# Mutating an antibody against a DUF2726 domain-containing protein

The target, a DUF2726 domain-containing protein: MPLGCLASLFGLRDAPTPASPPSSPPPAEKRVPDSLPVAARRYFFSADENAFFRALEDALVGTGYRAFPNVRLNDLFTITDPAERGAVLGRLRDKHVDFVIVDAADHFRPLLAIELDGQSHRKAEQQYRDSVKDVIFRSGGLKLLRLPSRRYAVAELRGVLEREGLRGPR

The starting antibody Fv: VH: QITLKESGPTLVKPTQTLTLTCTVSGFSLIFALVNWIRQPPGKALEWLGVIIVGIYEIYNAAFMSRLTITKDNSKNQVVLTMNNMDPVDTATYYCARKGDEDDSMALAYWGQGTLVTVSS VL: DIQMTQSPSSLSASVGDRVTITCKASQDIDDDLAWYQQKPGKAPKLLIYDASTRATGVPDRFSGSGYGTDFTFTISSLQPEDIATYFCQQYDIFPSTFGQGTKLEIK

Backbone model:
């Protein structure tokens, strides 16, 4: 079953219109509003991300590795100098990498991060944001592989992963 | 409490190499975007270049052949080196840091500037 | 490289006047434009970034507007301490480039 499918179906539930407001909780506390203006996304991935993730999962069959999508940098790195905590923490929390390959046999240890790069690298602010991410990965000792956003064949991805030192299928 | 301060003032002779040190305090240099900018007397500002990490450098093409910017995070220093100085390079040199907004490259913090004079 | 052209190059005005300065970029820079004030012998001071956002501590009389190639900086009521050179900077694409400046004087 493909794990990369972003089919987000709005379930056909009875559309409950409350006949009356919910019971009030005890007074004076700050609380979450009764509703928020949100809806589930229909798709988790873009079309290119979906195709890439499917090919990546296929490339990892039989290897003992797994792929995790949309990984927050705060889940990959720790801050090693408390004096730098203020400068670093926000950057770890607000940034993601598209995919991480992990070793399932070794507590899902991260081995390689993958970023799919689009075609918009001319702006100075984008160059800066990319450089910050590169510095984080290099400092933390996790390789960041940048790949063009396009369609990849499974065999092509296996070759890419082998060049990065990941073992093929047994 | 964020401060930047350029070394100098400096007198160099034509063909000599200029070295300027920007000493910073009140912020971590690790992710800081510290730029070098100069202003010839009575003229517009010229952006020279910037460094984020020791190997990630962006220079103005007009100066690229003779310009090097490095930084030492442990010393809180950003260093400008410019080879083959000429009298037309006489200017006030500034180091300036980008503001805290990730999507703005505007220069919110400036050093006081240092005069570099190039003459015999 | 993106050229920034300021108008006027100098301007004379009275205290209380509205002052307007323009910058034109040689290509579309979205809103990646800043305005600076520079007094003689001093470093520039950031007033406006992202074309219209005032920097922290900048008085309300300073404002900016524009998007694309045409940008405007306004002092709504000129004060004596506003005498300086003002200039714009684009930061959309490296190398960053600056306007040549507008010298503002009191009549």
């Amino acid at each position: 079953m493909p794990l990369g499918c972003l089919a987000s179906l709005f379930g056909l539930r009875d559309a409950p219109t409350p006949a009356s407001p919910p019971s009030s909780p005890p007074p004076a506390e700050k609380r979450v509003p009764d509703s928020l203006p949100v809806a589930a996304r229909r798709y988790f991935f873009s079309a290119d991300e979906n195709a890439f993730f499917r090919a990546l999962e296929d490339a990892l069959v039989g290897t003992g590795y797994r792929a995790f999508p949309n990984v927050r940098l705060n889940d990959l790195f720790t801050i090693t100098d408390p004096a730098e905590r203020g400068a670093v923490l926000g950057r770890l929390r607000d940034k993601h990498v598209d995919f991480v390959i992990v070793d399932a046999a070794d507590h899902f240890r991260p081995l390689l991060a993958i970023e799919l790069d689009g075609q918009s690298h001319r702006k100075a602010e984008q160059q800066y944001r990319d450089s910050v991410k590169d510095v984080i990965f290099r400092s933390g000792g996790l390789k960041l592989l940048r790949l063009p956003s396009r369609r990849y064949a499974v065999a092509e991805l296996r070759g890419v992963l082998e060049r990065e030192g990941l073992r093929g299928p047994r | 409490q964020i401060t930047l301060k350029e070394s100098g003032p400096t007198l160099v002779k034509p063909t000599q190499t200029l070295t300027l040190t920007c000493t910073v305090s009140g912020f971590s240099l690790i992710f800081a975007l510290v730029n070098w900018i100069r202003q010839p007397p009575g003229k517009a500002l010229e952006w020279l270049g910037v460094i984020i990490v020791g190997i990630y450098e962006i220079y103005n093409a007009a100066f690229m052949s003779r310009l090097t910017i490095t930084k030492d995070n442990s010393k809180n220093q950003v260093v400008l080196t410019m080879n083959n100085m000429d009298p037309v390079d006489t200017a006030t040199y500034y180091c300036a840091r980008k503001g805290d907004e990730d999507d703005s490259m505007a220069l919110a913090y400036w050093g006081q500037g240092t005069l570099v004079t190039v003459s015999s | 490289d993106i050229q920034m052209t300021q108008s006027p190059s100098s301007l004379s005005a009275s205290v209380g006047d509205r002052v307007t300065i323009t910058c034109k970029a040689s290509q579309d820079i979205d809103d990646d434009l800043a305005w600076y004030q520079q007094k003689p012998g001093k470093a520039p001071k950031l007033l406006i970034y992202d074309a219209s956002t005032r920097a922290t501590g900048v008085p309300d009389r300073f404002s900016g507007s524009g998007y694309g190639t045409d940008f405007t900086f306004t002092i709504s009521s000129l004060q004596p301490e506003d005498i300086a050179t003002y200039f714009c900077q684009q930061y959309d694409i490296f190398p960053s480039t600056f306007g040549q400046g507008t010298k503002l004087e009191i009549k």

All structures and mutation effects here come from computer prediction, not measurement.

## 1. What do H:S28I and H:M105R do?

H:S28 hydrogen-bonds to the target's E84, while H:M105 rests against A124, E125 and Y128. (H: and L: mark the heavy and light chains, each numbered sequentially; target residues have no prefix.)

The pair is predicted to be very harmful, so the starting design remains the incumbent, the best so far and the basis for the next step. The variant has no reliable pose. Losing a hydrogen bond or forcing a charge into a packed site could each be responsible.

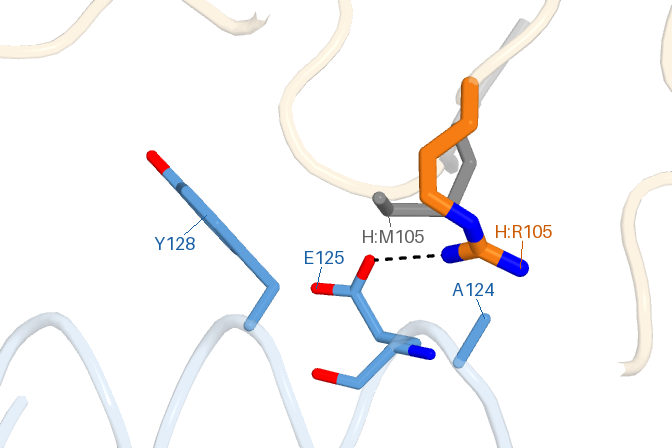
H:M105R beside A124, E125 and Y128, with the old side chain gray, the new one orange and target residues blue. Each close-up shows one of several predicted models, with close polar atoms joined by dashes; the text goes by what most predictions agree on, which may be fewer bonds.

## 2. How do H:F31H, H:D103R, L:D30S and L:I93L fare?

H:F31 nestles among V88, R91, V132 and I136, and its backbone hydrogen-bonds to Y128. L:D30 forms a salt bridge with K123. H:D103 only grazes E125 and R129, as L:I93 does R122 and A124.

The calculation strongly disfavors the set and cannot place it with confidence. Histidine may be too polar for that largely greasy patch, and serine has no charge to offer K123.

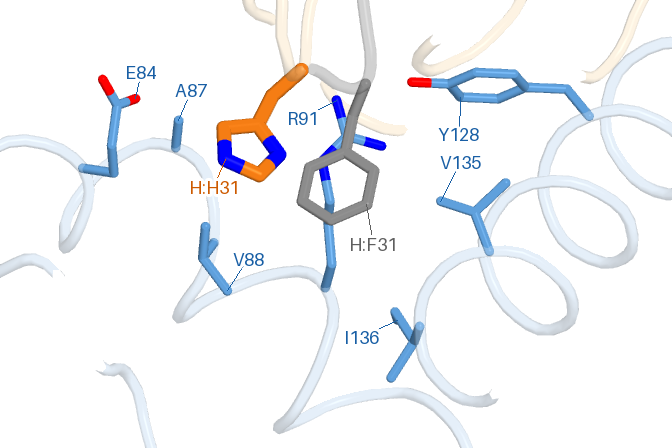
H:F31H with nearby V88, R91, Y128 and I136.

## 3. What about H:L33F, H:Y56F, L:I93P and L:F94L?

H:L33 leans on Y128, H:Y56 on S131, and L:F94 on A124 and Q127. L:I93 brushes R122 and A124.

This variant is expected to be a much weaker binder, and its contacts are uncertain. Phenylalanine might crowd Y128, or proline might distort the light-chain loop that meets A124.

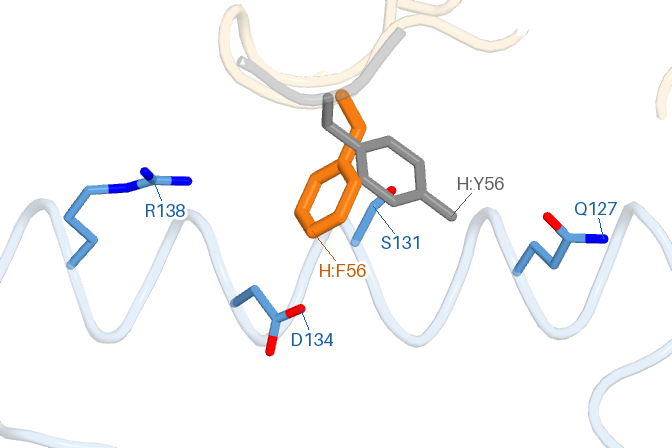
H:Y56F, laid onto the incumbent's pose, near Q127, S131, D134 and R138.

## 4. What happens with H:F31V and H:L33Y?

Both positions lie in the first heavy-chain binding loop, where H:F31 covers the patch around V88 and V132 and H:L33 touches Y128.

The mutations are predicted to impair binding severely. No trustworthy pose emerges, but valine plausibly covers too little of the patch, while tyrosine may need more room than leucine's site allows.

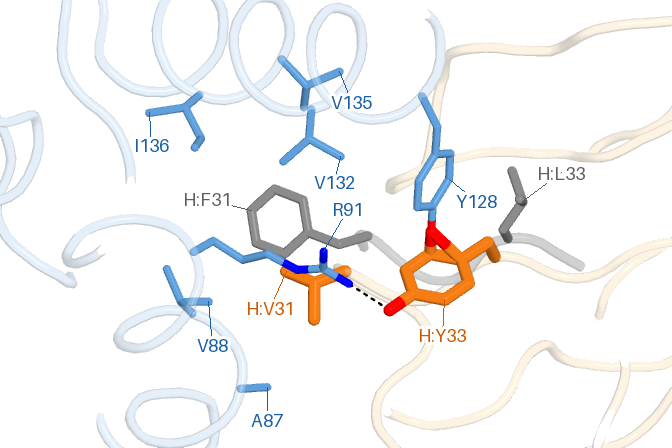
H:F31V and H:L33Y with V88, R91, Y128 and V132.

## 5. Where do H:F31R, H:Y56F, H:K98E and L:D30T lead?

H:F31 occupies its hydrophobic patch, H:Y56 meets S131, H:K98 lies against Y128, and L:D30 pairs with K123.

The combination is heavily disfavored by the calculation, with no dependable structure to inspect. The charge changes are natural suspects: arginine enters a greasy site, a charge reverses beside Y128, and K123 loses an acidic partner.

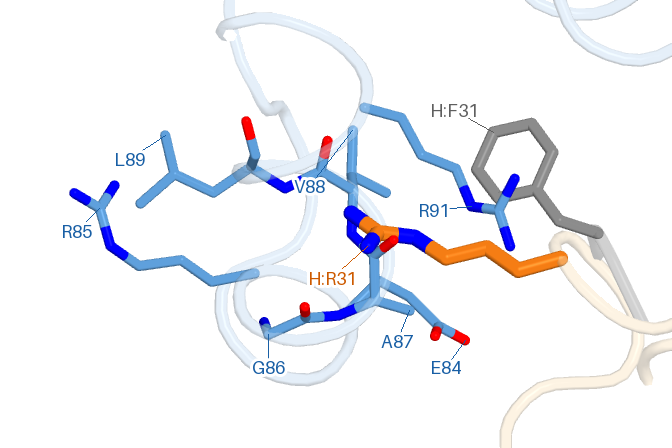
H:F31R, overlaid on the incumbent's pose, near E84, A87, V88 and R91.

## 6. What comes of H:V53Y and H:M105L?

H:V53 touches V135, and H:M105 spans A124, E125 and Y128.

A much weaker binder is expected, and its placement is unresolved. Tyrosine may be too bulky this close to the target helix, and branched leucine may fit less well than flexible methionine.

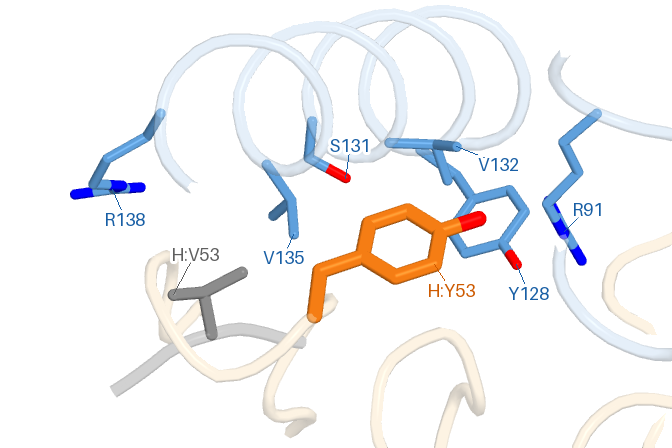
H:V53Y, laid onto the incumbent's pose, with S131, V132, V135 and R138.

## 7. How do H:F31D, H:Y56F, H:D102E and L:Y91F play out?

H:F31 and H:Y56 still contact the hydrophobic patch and S131, respectively. H:D102 makes salt bridges with R91 and K95, and L:Y91 just reaches A124.

These mutations are predicted to be very harmful, leaving the starting design as the incumbent. Without a credible pose the cause is uncertain, though burying aspartate among hydrophobic side chains is usually costly.

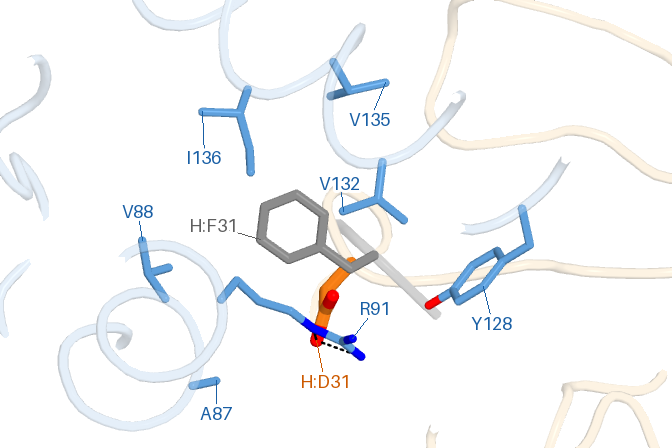
H:F31D among V88, R91, V132 and I136.

## 8. What is the effect of H:I55M, H:Y56H, L:D92Y and L:F94G?

H:I55 skims R138, H:Y56 rests on S131, and L:F94 covers A124 and Q127. L:D92 has a salt bridge to K123 and a backbone-to-backbone hydrogen bond with A124.

The set is predicted to impair binding. L:Y92 keeps the backbone bond but replaces the salt bridge with simple packing against K123. H:H56 scarcely reaches S131, and neither H:M55 nor L:G94 holds a steady contact. The lost charge pairing and aromatic packing probably account for the decline.

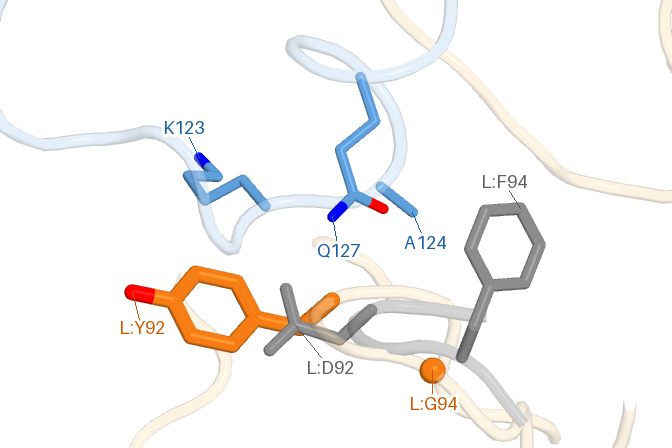
L:D92Y and L:F94G beside K123, A124 and Q127.

## 9. What follows from H:V53P and H:G54N?

In the second heavy-chain binding loop, H:V53 touches V135, while H:G54 has no lasting contact with the target.

The pair is favored by the calculation, and this variant becomes the incumbent. H:P53 sits against Y128, S131 and V132, while H:N54 touches S131 and hydrogen-bonds to D134. Meanwhile H:S28 and H:I30 let go of E84, and H:I52 leaves Y128. A fuller grip on the helix around S131 seems to outweigh those losses, though the two mutations cannot be credited separately.

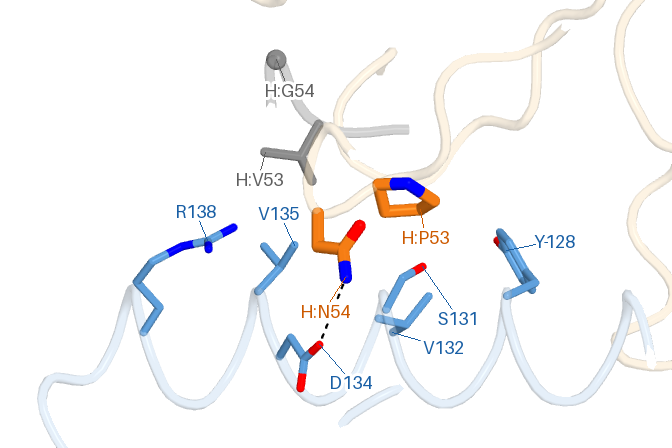
H:V53P and H:G54N near Y128, S131, V132 and D134, with the old binder laid onto the new pose.

## 10. What does H:D102E do alone?

In the incumbent's pose, H:D102 makes only glancing contact with R91, K95 and Y128.

The mutation is predicted to be harmless but to bring no clear gain, so it is not kept. The longer glutamate forms a salt bridge with K95 and lies against R129, which also gains a bridge to H:D103. These additions may do little because exposed ion pairs compete with water.

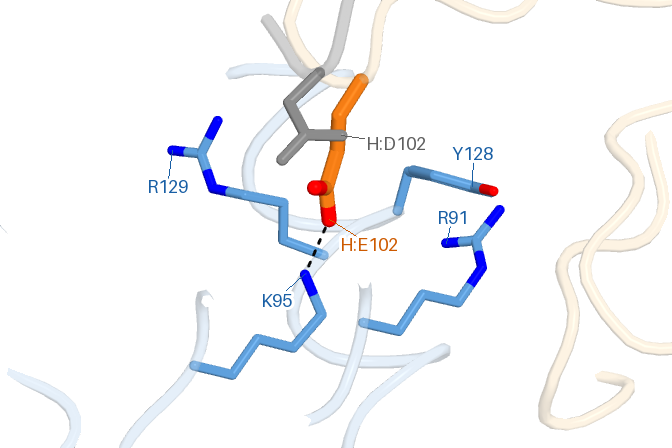
H:D102E with R91, K95, Y128 and R129.

## 11. What if H:D102E joins H:F31L, H:A32Y and H:I52F?

H:F31 now contacts R91, V132, V135 and I136, retaining its backbone bond to Y128. H:A32 has no steady partner, H:I52 touches S131, and H:D102 still grazes R91, K95 and Y128.

Together they are predicted to improve binding, and all four carry forward. H:L31 keeps the backbone bond but packs against A87 instead. H:Y32 hydrogen-bonds to R91, and H:F52 spreads across Q127, Y128 and S131. H:E102 pairs with R129, although it approaches the like-charged D94. The new aromatic contacts may more than repay the ring lost at H:31.

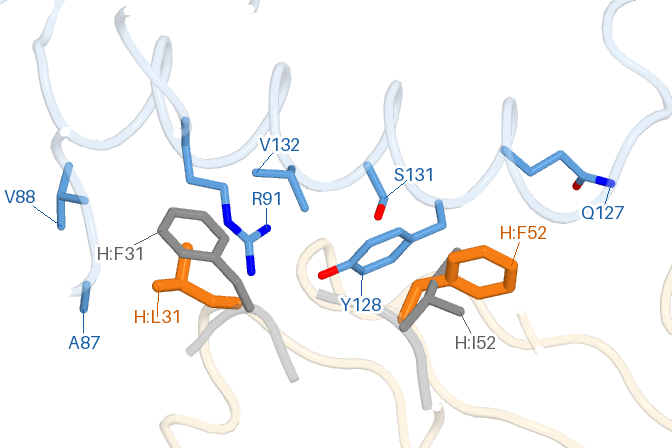
H:F31L and H:I52F with A87, Q127, Y128 and S131.

## 12. How do H:L33Y and H:P53H compare with the incumbent?

H:L33 rests on Y128, and H:P53 fits against Y128, S131 and V132.

The calculation strongly disfavors this step. Both new residues hydrogen-bond to S131, with H:Y33 still on Y128 and H:H53 against S131 and V135. However, H:N54 loses both S131 and D134, and H:I30 loses V135. The larger side chains appear to win their bonds by disturbing their neighbors' fit.

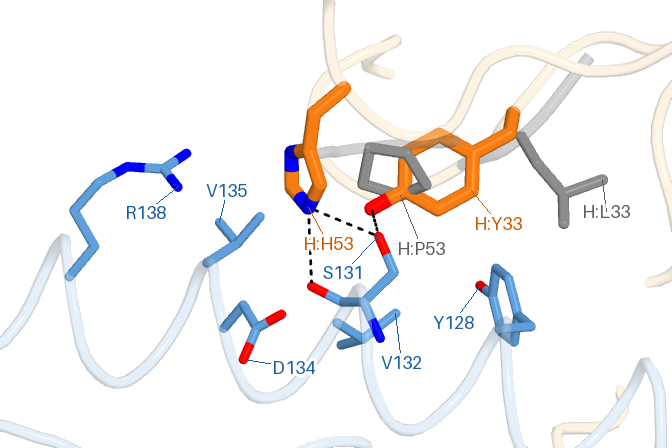
H:P53H and H:L33Y near Y128, S131, D134 and V135, with the old binder laid onto the new pose.

## 13. What changes with H:F52Y and L:D30S?

H:F52 lies across Q127, Y128 and S131, while L:D30 forms its salt bridge with K123.

The result is expected to be a far weaker binder. H:Y52 adds a hydrogen bond to Q127 and stays on S131 but leaves Y128, and L:S30 hardly reaches K123. H:I30 also loses V135, and H:P53 loses S131. Either a shift caused by the added hydroxyl or the missing salt bridge could explain the drop.

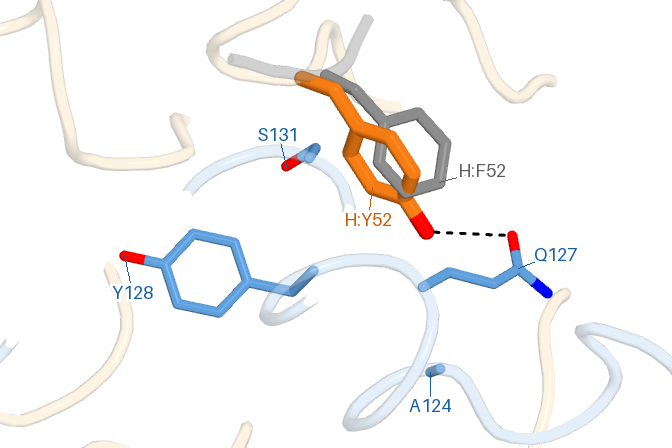
H:F52Y beside A124, Q127, Y128 and S131.

## 14. How does L:D92E fare?

L:D92 pairs with K123 through its side chain and bonds to A124 through its backbone.

Predicted binding is essentially unchanged, and the incumbent stays. Glutamate preserves the backbone bond but merely rests against K123, and L:D32 also loses its bridge to that lysine. This suggests that not every salt bridge to K123 is essential, at least while the surroundings remain acidic.

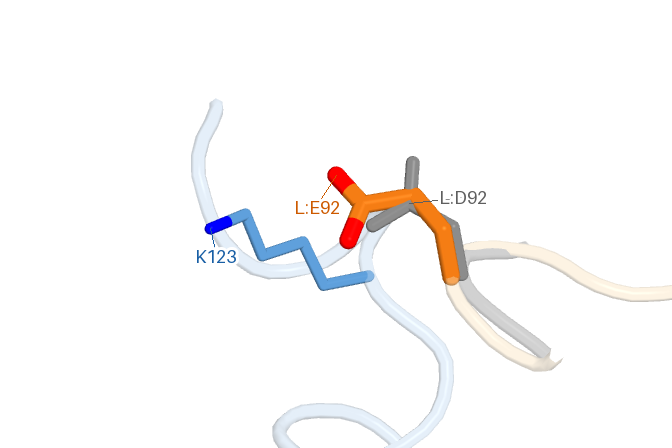
L:D92E next to K123.

## 15. What do H:L31K and H:N54D bring?

H:L31 touches A87 and bonds to Y128 through its backbone. H:N54 meets S131 and hydrogen-bonds to D134.

The pair is predicted to be very harmful, and no convincing pose is found. Aspartate lacks asparagine's hydrogen-bond donor and would probably repel D134. Lysine may also be unwelcome at a nonpolar contact near the positive R91.

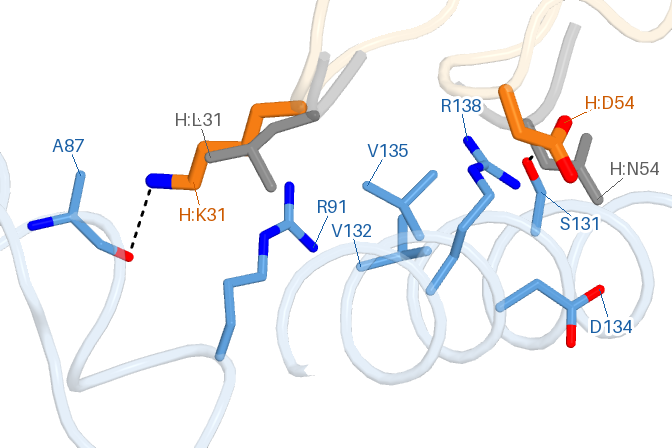
H:L31K and H:N54D with A87, R91, S131 and D134.

## 16. What happens with H:I55G?

H:I55 follows H:P53 and H:N54 in the loop and has no consistent contact with the target.

The mutation is predicted to be helpful and joins the incumbent. Glycine makes no steady contact either, so contacts do not explain the gain. Its backbone freedom might let the loop turn with less strain.

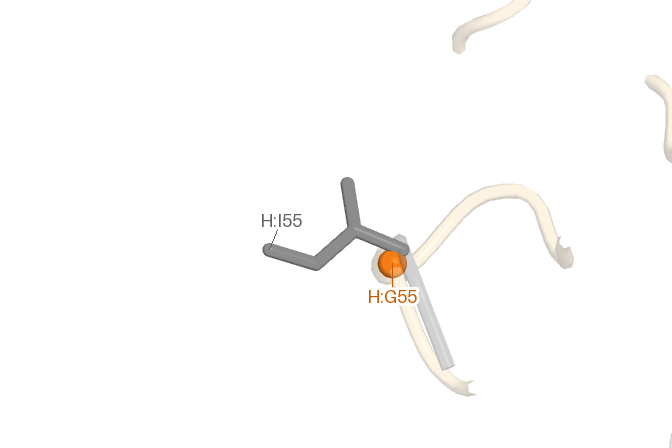
H:I55G, with no target residue close enough to draw.

## 17. What about H:I30L and H:D103S?

H:I30 sits against V135. H:D103 presses on E125, bringing two negative charges together.

This variant is expected to be a stronger binder, and both mutations are kept. H:L30 maintains the V135 contact, while the neutral H:S103 only brushes E125. Relief of charge repulsion is a likely reason, although leucine's different shape may contribute.

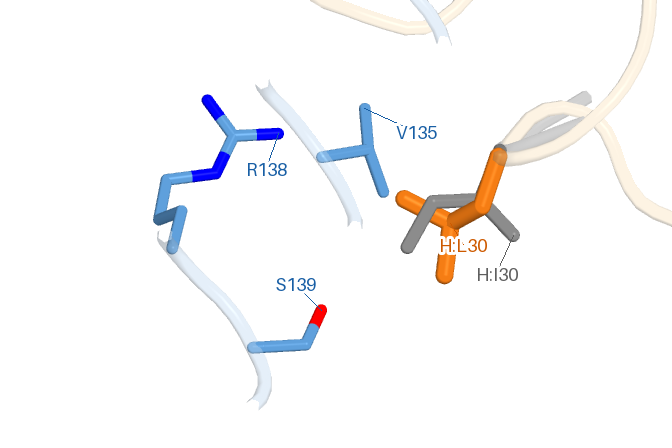
H:I30L near V135, R138 and S139.

## What does this target want from a binder?

The best design is the one from step 17, which the calculation favors far above the start: VH: QITLKESGPTLVKPTQTLTLTCTVSGFSLLLYLVNWIRQPPGKALEWLGVIFPNGYEIYNAAFMSRLTITKDNSKNQVVLTMNNMDPVDTATYYCARKGDEESSMALAYWGQGTLVTVSS VL: DIQMTQSPSSLSASVGDRVTITCKASQDIDDDLAWYQQKPGKAPKLLIYDASTRATGVPDRFSGSGYGTDFTFTISSLQPEDIATYFCQQYDIFPSTFGQGTKLEIK

It carries H:I30L, H:F31L, H:A32Y, H:I52F, H:V53P, H:G54N, H:I55G, H:D102E and H:D103S. The light chain is unchanged, and the interface is predicted with confidence.

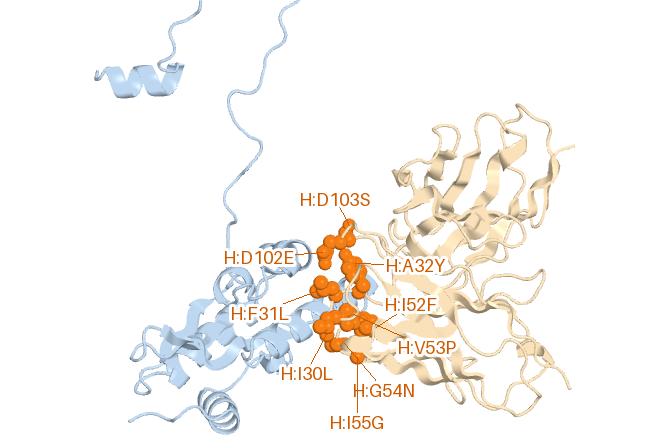
The final complex, with the target pale blue, the binder pale orange and the side chains that differ from the start as orange spheres.

The predictions favor a close fit along the target helix from A124 to V135. Y128 is central, surrounded by H:L33, H:F52, H:P53, H:K98 and H:M105 and hydrogen-bonded to the backbone of H:L31. The preferred second heavy-chain loop has a nonpolar ring at H:52, compact proline at H:53, a neutral amide for D134 at H:54 and glycine at H:55. Hydrophobic residues at H:30, H:31 and L:94 cover V135, A87 and A124, respectively.

Around that core, the favored design complements the target's basic residues. L:D30, L:D32 and L:D92 gather around K123, H:Y32 hydrogen-bonds to R91, and H:E102 ends up paired with R91 and K95 despite nearby D94. Beside the acidic E125, a small neutral residue at H:103 appears preferable.

The predictions argue against charge at H:31, bulky aromatics at H:33 or H:53, an acid facing D134, and replacing H:M105 or L:D30. Each of those changes came with other mutations, so the individual blame is inferred. Extra hydrogen bonds and salt bridges do not reliably improve predicted binding, particularly when they cost existing packing along the helix.